# Mutating a nanobody against ribosomal RNA large subunit methyltransferase H

The target was ribosomal RNA large subunit methyltransferase H from Alphaproteobacteria: MQLGIIAVGQMRGAGEMPLVEEFHQRIEASGRQLGISGLSIIELREKRALTGGDKKRSENALIADALARRSGPLIVLDETGTSLTSRAFADKLQGWIERGDSDVTFVIGGADGLDDAIRARADLVLSFGPMTWPHMLARVLLCEQLWRAISILTRHPYHRD

The starting binder was a nanobody (VHH): DVQLVESGGGLVQAGGSLRLSCAASGFTSSDDYYYWGRQAPGKGREWVSGIYEPRGFIYYADSVKGRFTISRDNAKNTLYLQMNNLKPEDTALYYCARFSFAAMSASYWGQGTQVTVSS

The predicted pose of the binder on its target:
Amino acid sequence: MQLGIIAVGQMRGAGEMPLVEEFHQRIEASGRQLGISGLSIIELREKRALTGGDKKRSENALIADALARRSGPLIVLDETGTSLTSRAFADKLQGWIERGDSDVTFVIGGADGLDDAIRARADLVLSFGPMTWPHMLARVLLCEQLWRAISILTRHPYHRD
Amino acid sequence: DVQLVESGGGLVQAGGSLRLSCAASGFTSSDDYYYWGRQAPGKGREWVSGIYEPRGFIYYADSVKGRFTISRDNAKNTLYLQMNNLKPEDTALYYCARFSFAAMSASYWGQGTQVTVSS
């Protein structure tokens, strides 16, 4: 099973990169025990100088194109979504592994948000709470929670109830 | 659950300094992410700064970089925001909040502390 993160925007020069890289390495190293072959982080960027609704439409078109190459569960991060505990999230991941899904894909939208059409395709709309997170923090949170879910399923001492 | 109480706000002239405090009580952990947000009248909530002390992970919004410093005293379960070179646009109600990585859940912010910067 391949994990994917589709995120709008580049993390270039951000202080968050070392932390994302560390969680990425831990996910790949321990995920093999669960049949997780790896994690891909796909950064999407609109190259044209667009603003407002045009930018949102273009970014969502880039997301849709990236999703066309992936199958299996789609998870969208959005403040209007469902809140899960880390244990419940680990149970979701275990269910996808047991189903034999080839891909599990997470989407983090840009500052202007996601189209309703992308949200409607999601098998899960996941919330990290009632406040919108800065894009870079959302990526760190997702990587940490993916590592935490794997640590729960592999009984690694990283997670403590 | 966790209770968060902000203090240290007040009226200050532009160029002045204030130090905000956020006392956390209840079920707290050093493995939590703590952050400050602010809300100006008639505007949405803005992220200001956050800290995950165990890994040295600190975030500042561009509008406050170089002027604000976030810190945490784990022994006192207290989060601080040192605000220097204050500007009228920093006038807002300041909130602190907590995200538990272990629970994948956010605690609600406290009532906030008002900061008013006059010219």

Residues are numbered sequentially along each chain, not by an antibody scheme. All structures and binding outcomes here were computed, not measured.

The target site combined a hydrophobic patch (Phe128, Met131, Trp133, Pro134, Leu137, Leu141) with two flanks. The binder's CDR2 met Leu19 and Glu22 on one, and its CDR3 met Ser86, Glu144, Gln145 and Arg148 on the other.

## R55F

With R55F, the binder was predicted to hold the target far less firmly than the starting design did. Arg55 in CDR2 had lain against target Leu19 and formed a salt bridge with Glu22, which phenylalanine cannot do. The mutant could not be placed reliably on the target, so the cause remained uncertain.

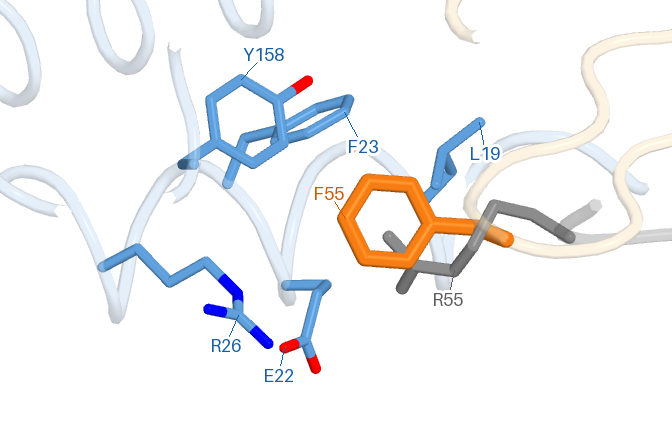
R55F near target Leu19, Glu22 and Arg26, with the old side chain gray, the new one orange and target residues blue. The close-ups each come from a single predicted structure, whose polar contacts are dashed; the description keeps to bonds found in a majority of the models.

## Y33F

Y33F appeared to improve predicted binding greatly. Tyr33 in CDR1 had touched target Trp133, while Phe33 reached Leu137 as well. Shedding the hydroxyl probably suited this hydrophobic patch, although binder Asp31 lost its salt bridge to target Arg148. This mutant became the best design so far.

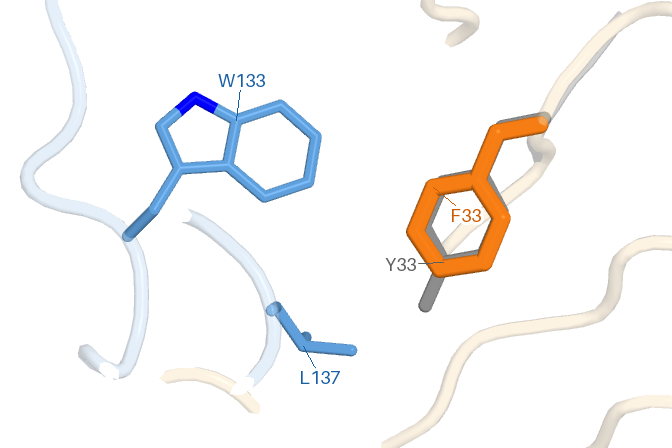
Y33F beside target Trp133 and Leu137.

## F101W

Judged against the best design so far, the F101W mutant's modelled hold was much looser. Phe101 in CDR3 had rested on target Leu141 and Glu144, its backbone hydrogen-bonding to Ser86, Gln145 and Arg148. Tryptophan kept that packing but leaned on Arg148 and lost the bond to it, suggesting that the larger ring displaced the loop.

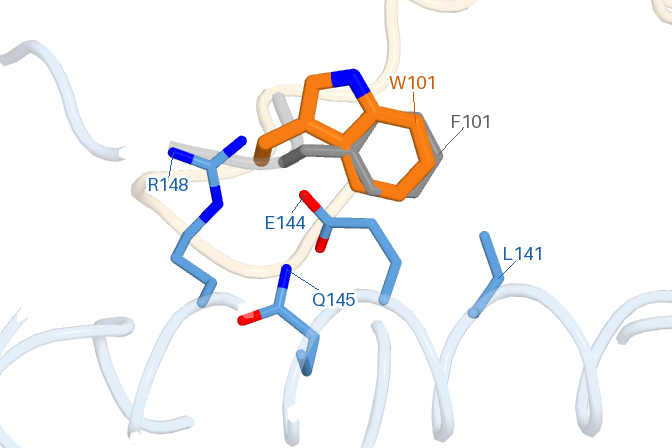
F101W among target Leu141, Glu144, Gln145 and Arg148.

## F101S and A103L

Predicted affinity with F101S and A103L was severely compromised. Ser101 gave up the packing against target Leu141 and Glu144 and the bond to Arg148, while Leu103, like the alanine before it, only grazed target Leu84 and Thr85. Losing the ring was a plausible cause, but neither mutation was tested alone.

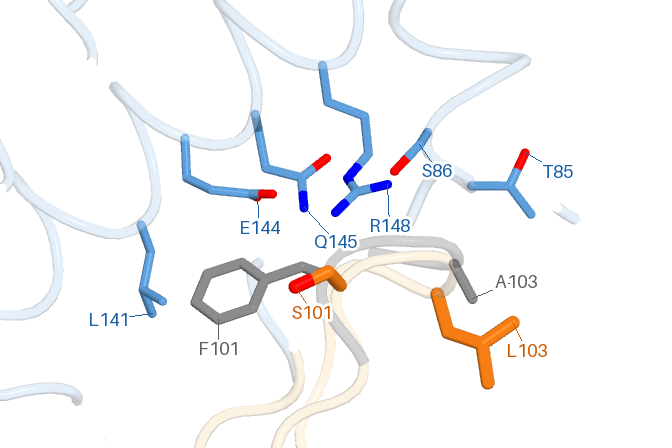
F101S and A103L near target Thr85, Ser86, Leu141 and Glu144.

## F101L

Modelling suggested that, upon F101L, the binder roughly retained its affinity. Leucine no longer reached target Leu141 or bonded to Ser86, but kept the Glu144 contact and the backbone bonds to Gln145 and Arg148. A moderately large hydrophobic side chain apparently sufficed. With no gain, Phe101 stayed.

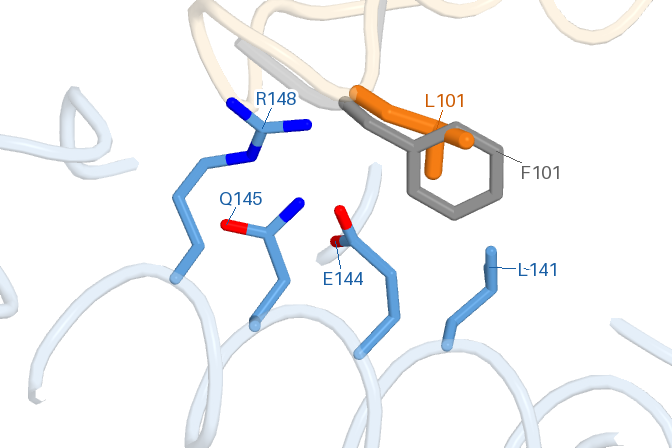
F101L among target Leu141, Glu144, Gln145 and Arg148.

## F99W and A106I

With F99W and A106I, both in CDR3, the binder was predicted to hold the target about as firmly. Trp99 met the same target residues as Phe99 (Phe128, Trp133 and Leu141), and Ile106 merely brushed more of the loop around Phe128. The pair was not kept.

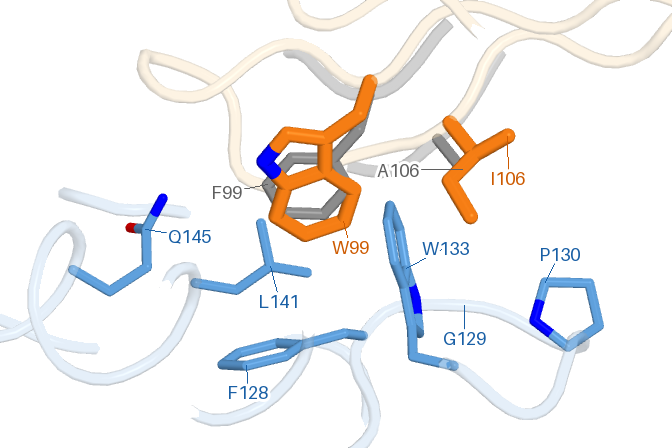
F99W and A106I near target Phe128, Pro130, Trp133 and Leu141.

## R55T and F57H

Together, R55T and F57H appeared to impair predicted binding severely. In CDR2, Thr55 lost the salt bridge to target Glu22. Phe57 had covered target Gly15, Glu16, Leu19 and Leu137, whereas the smaller, more polar histidine kept only Leu19. This mutant alone could not separate the two losses.

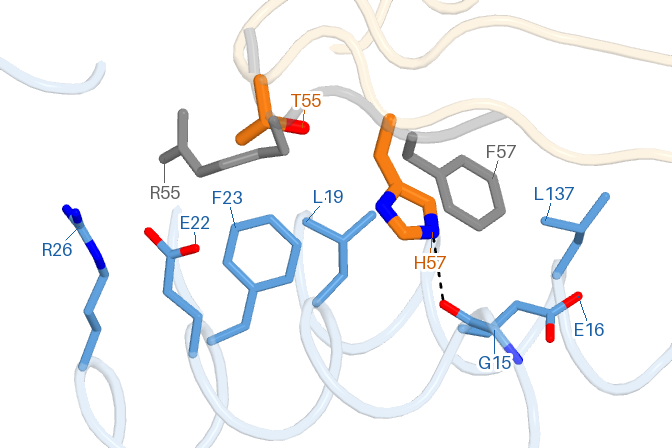
R55T and F57H near target Glu16, Leu19, Glu22 and Leu137.

## F101N

Compared with the best design so far, the F101N mutant had a far looser computed hold. Asparagine lay against target Arg148 instead of Leu141 and Glu144, and its backbone bonded only to Ser86. A short polar side chain seemed unable to seat the loop.

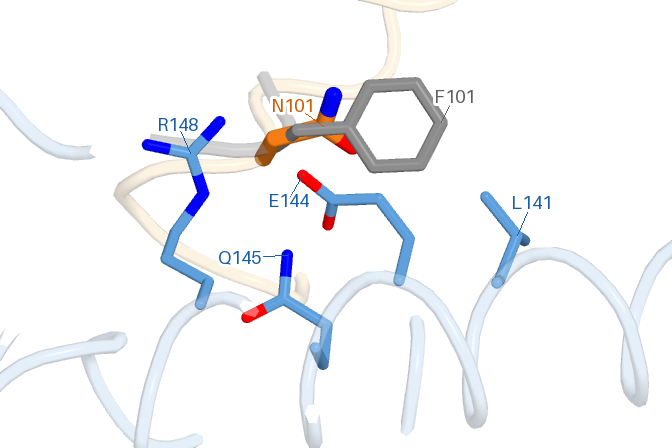
F101N among target Leu141, Glu144, Gln145 and Arg148.

## R55G and A102D

Expected affinity with R55G and A102D fell sharply. Gly55 lost the contacts with target Leu19 and Glu22. Asp102 in CDR3 still bonded through its backbone to target Ser86, but neighbouring binder Phe101 lost its bond to target Arg148. Either mutation could have been responsible.

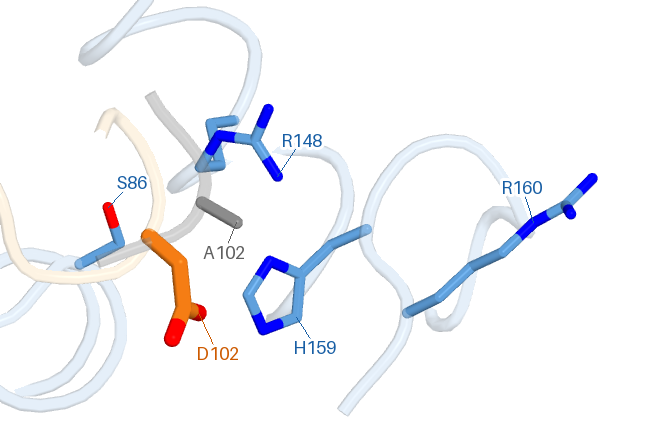
A102D near target Ser86, Arg148 and His159.

## F101Q

Modelling suggested that F101Q cost the binder much of its affinity. Glutamine made side-chain hydrogen bonds to target Glu144 and Arg148, but lost the Leu141 contact and the backbone bond to Arg148. The new bonds may not have repaid the cost of taking an amide out of water.

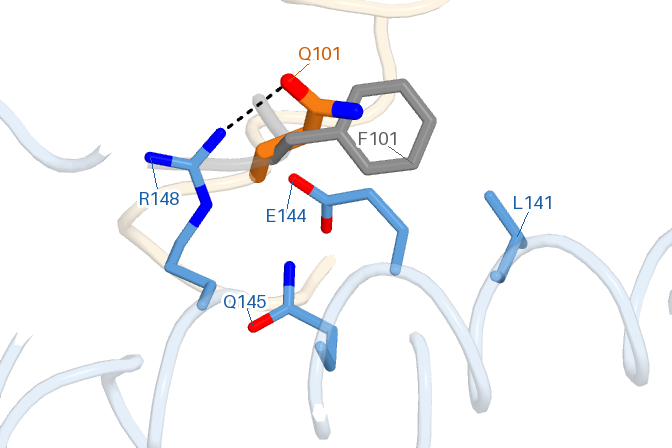
F101Q among target Leu141, Glu144, Gln145 and Arg148.

## A103S

With A103S, the binder was predicted to hold the target less firmly. Both side chains at this CDR3 position only skimmed target Leu84, Thr85 and Ser86, so the contacts did not explain the decline.

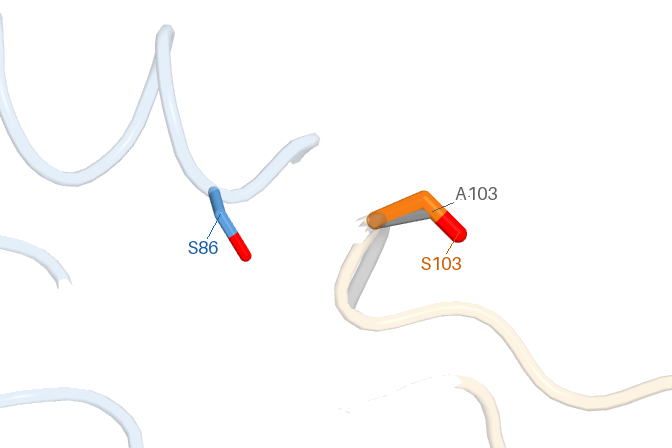
A103S beside target Ser86.

## R55T

R55T alone appeared to have little effect on predicted binding, and was not kept. Threonine still touched target Leu19, giving up both the attraction to Glu22 and a possible repulsion from Arg26. The salt bridge thus seemed dispensable, which implicated F57H, alone or in combination, in the earlier pair's decline.

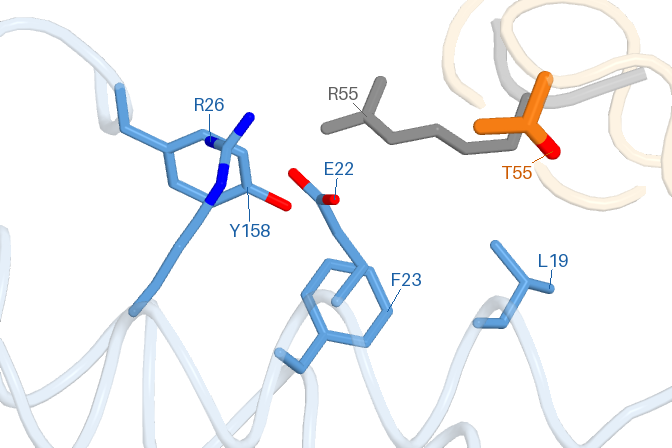
R55T near target Leu19, Glu22 and Arg26.

## F57M and F101V

Against the best design so far, the mutant carrying F57M and F101V had a looser modelled hold. Met57 kept only target Leu19, and Val101 touched target Arg148 instead of Leu141 and Glu144. Both positions stayed hydrophobic but lost a ring's broad surface, and their effects could not be separated.

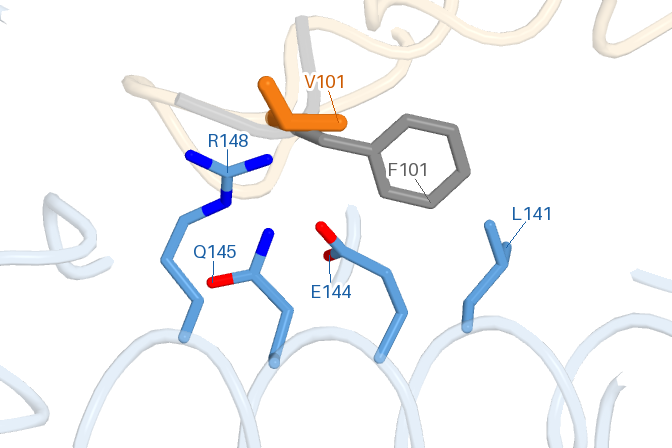
F101V among target Leu141, Glu144, Gln145 and Arg148.

## Y34M and F99W

Predicted affinity with Y34M and F99W was improved. Position 34 in CDR1 made no lasting target contact before or after, and Trp99 again met target Phe128, Trp133 and Leu141. Binder Met104 gained contact with target Thr85, while binder Phe101 lost its bond to target Ser86. These shifts did not clearly explain the gain or assign it to either mutation. Both were carried forward with Y33F as the best design so far.

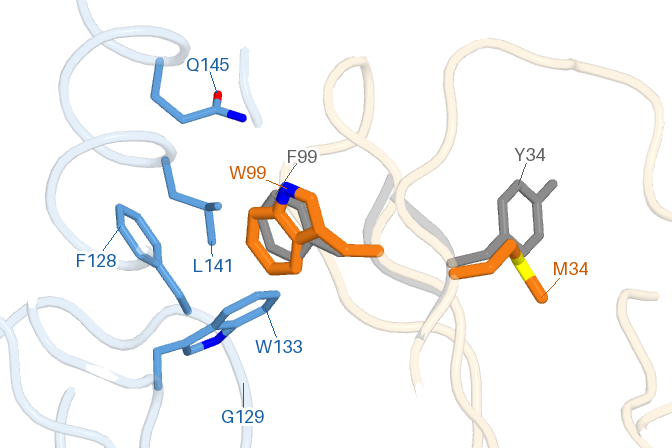
Y34M and F99W, with target Phe128, Trp133 and Leu141.

## W99F and A102D

Modelling suggested that, upon W99F and A102D, the binder lost affinity. The restored Phe99 kept the same partners, and Asp102 added a salt bridge to target Arg148. The contacts offered no clear cause, and the new charge pair brought no net benefit.

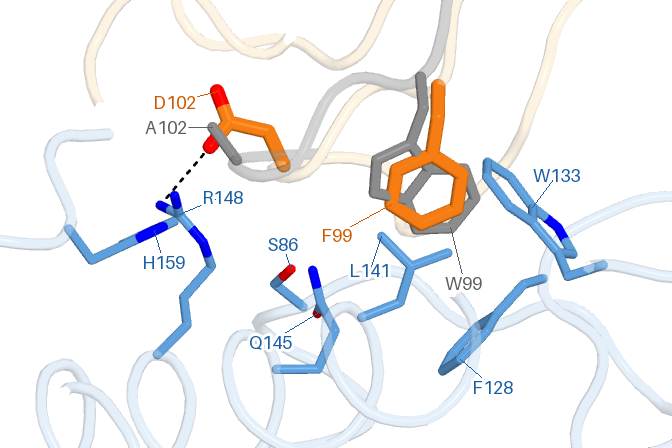
W99F and A102D near target Ser86, Phe128, Trp133 and Arg148.

## F33Y and W99F

With F33Y and W99F, the binder was expected to hold the target far less firmly. Tyr33 kept target Leu137 but lost Trp133, while position 99 kept its contacts. This agreed with a preference for phenylalanine at 33, though W99F may have contributed.

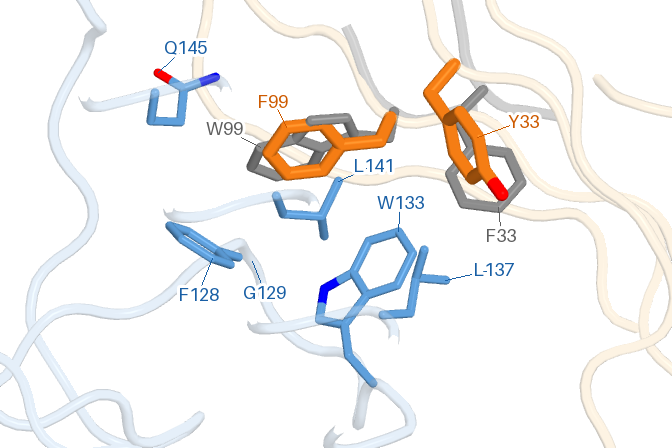
F33Y and W99F near target Phe128, Trp133, Leu137 and Leu141.

## A102D

A102D alone appeared to impair predicted binding greatly. Asp102 bonded to the backbone of target Ser86 but formed no salt bridge, and binder Phe101 lost its Leu141 packing and Arg148 bond on the target. The carboxylate may have unsettled the loop.

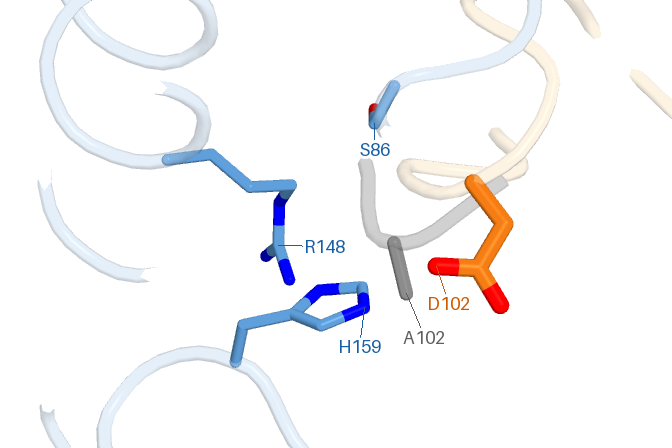
A102D near target Ser86, Arg148 and His159.

## Y35W and Y59F

Judged against the best design so far, the mutant with Y35W and Y59F had a much looser predicted hold. Trp35 in CDR1 pressed on target Met131 and Trp133, which tyrosine had only grazed. Phe59 in CDR2 left target Pro134 for Gly15, Glu16 and Leu19, while binder Phe57 lost target Gly15, Glu16 and Leu137. The new contacts seemed to displace useful ones, though neither mutation was isolated.

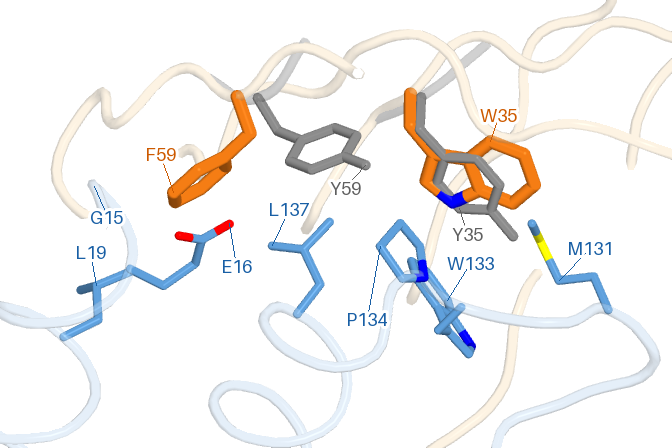
Y35W and Y59F near target Glu16, Met131, Trp133 and Pro134.

## The final design: Y33F, Y34M and F99W

The best design overall, predicted to bind far better than the start, was: DVQLVESGGGLVQAGGSLRLSCAASGFTSSDDFMYWGRQAPGKGREWVSGIYEPRGFIYYADSVKGRFTISRDNAKNTLYLQMNNLKPEDTALYYCARWSFAAMSASYWGQGTQVTVSS

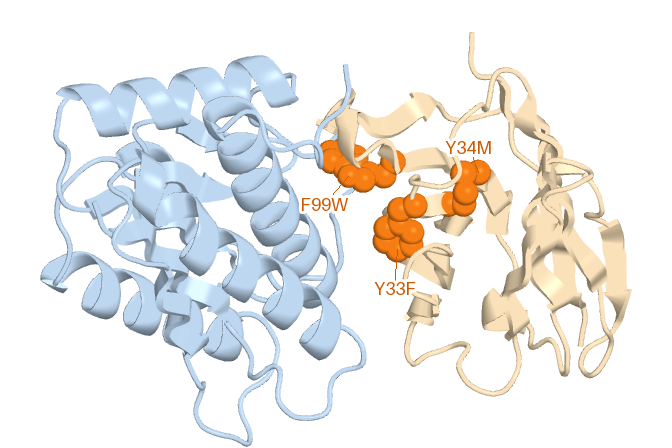
The final complex, with the target pale blue, the binder pale orange and the side chains changed by Y33F, Y34M and F99W as orange spheres.

## What this target wants from a binder

The predictions favored aromatic binder residues over the target's hydrophobic patch: Phe33 rather than tyrosine, along with framework Trp47, Phe57, Tyr59 and a ring at 99, where tryptophan helped when paired with Met34. Binder position 55 accepted arginine or threonine, but not phenylalanine.

In CDR3, they favored phenylalanine or leucine at 101, with backbone bonds to target Gln145 and Arg148, and alanine at 102 and 103. Binder Met104, never varied, nestled against target Phe89, Leu126 and Phe128. The predictions argued against tryptophan or polar side chains at 101, aspartate at 102, and combinations that disturbed the binder's Phe57.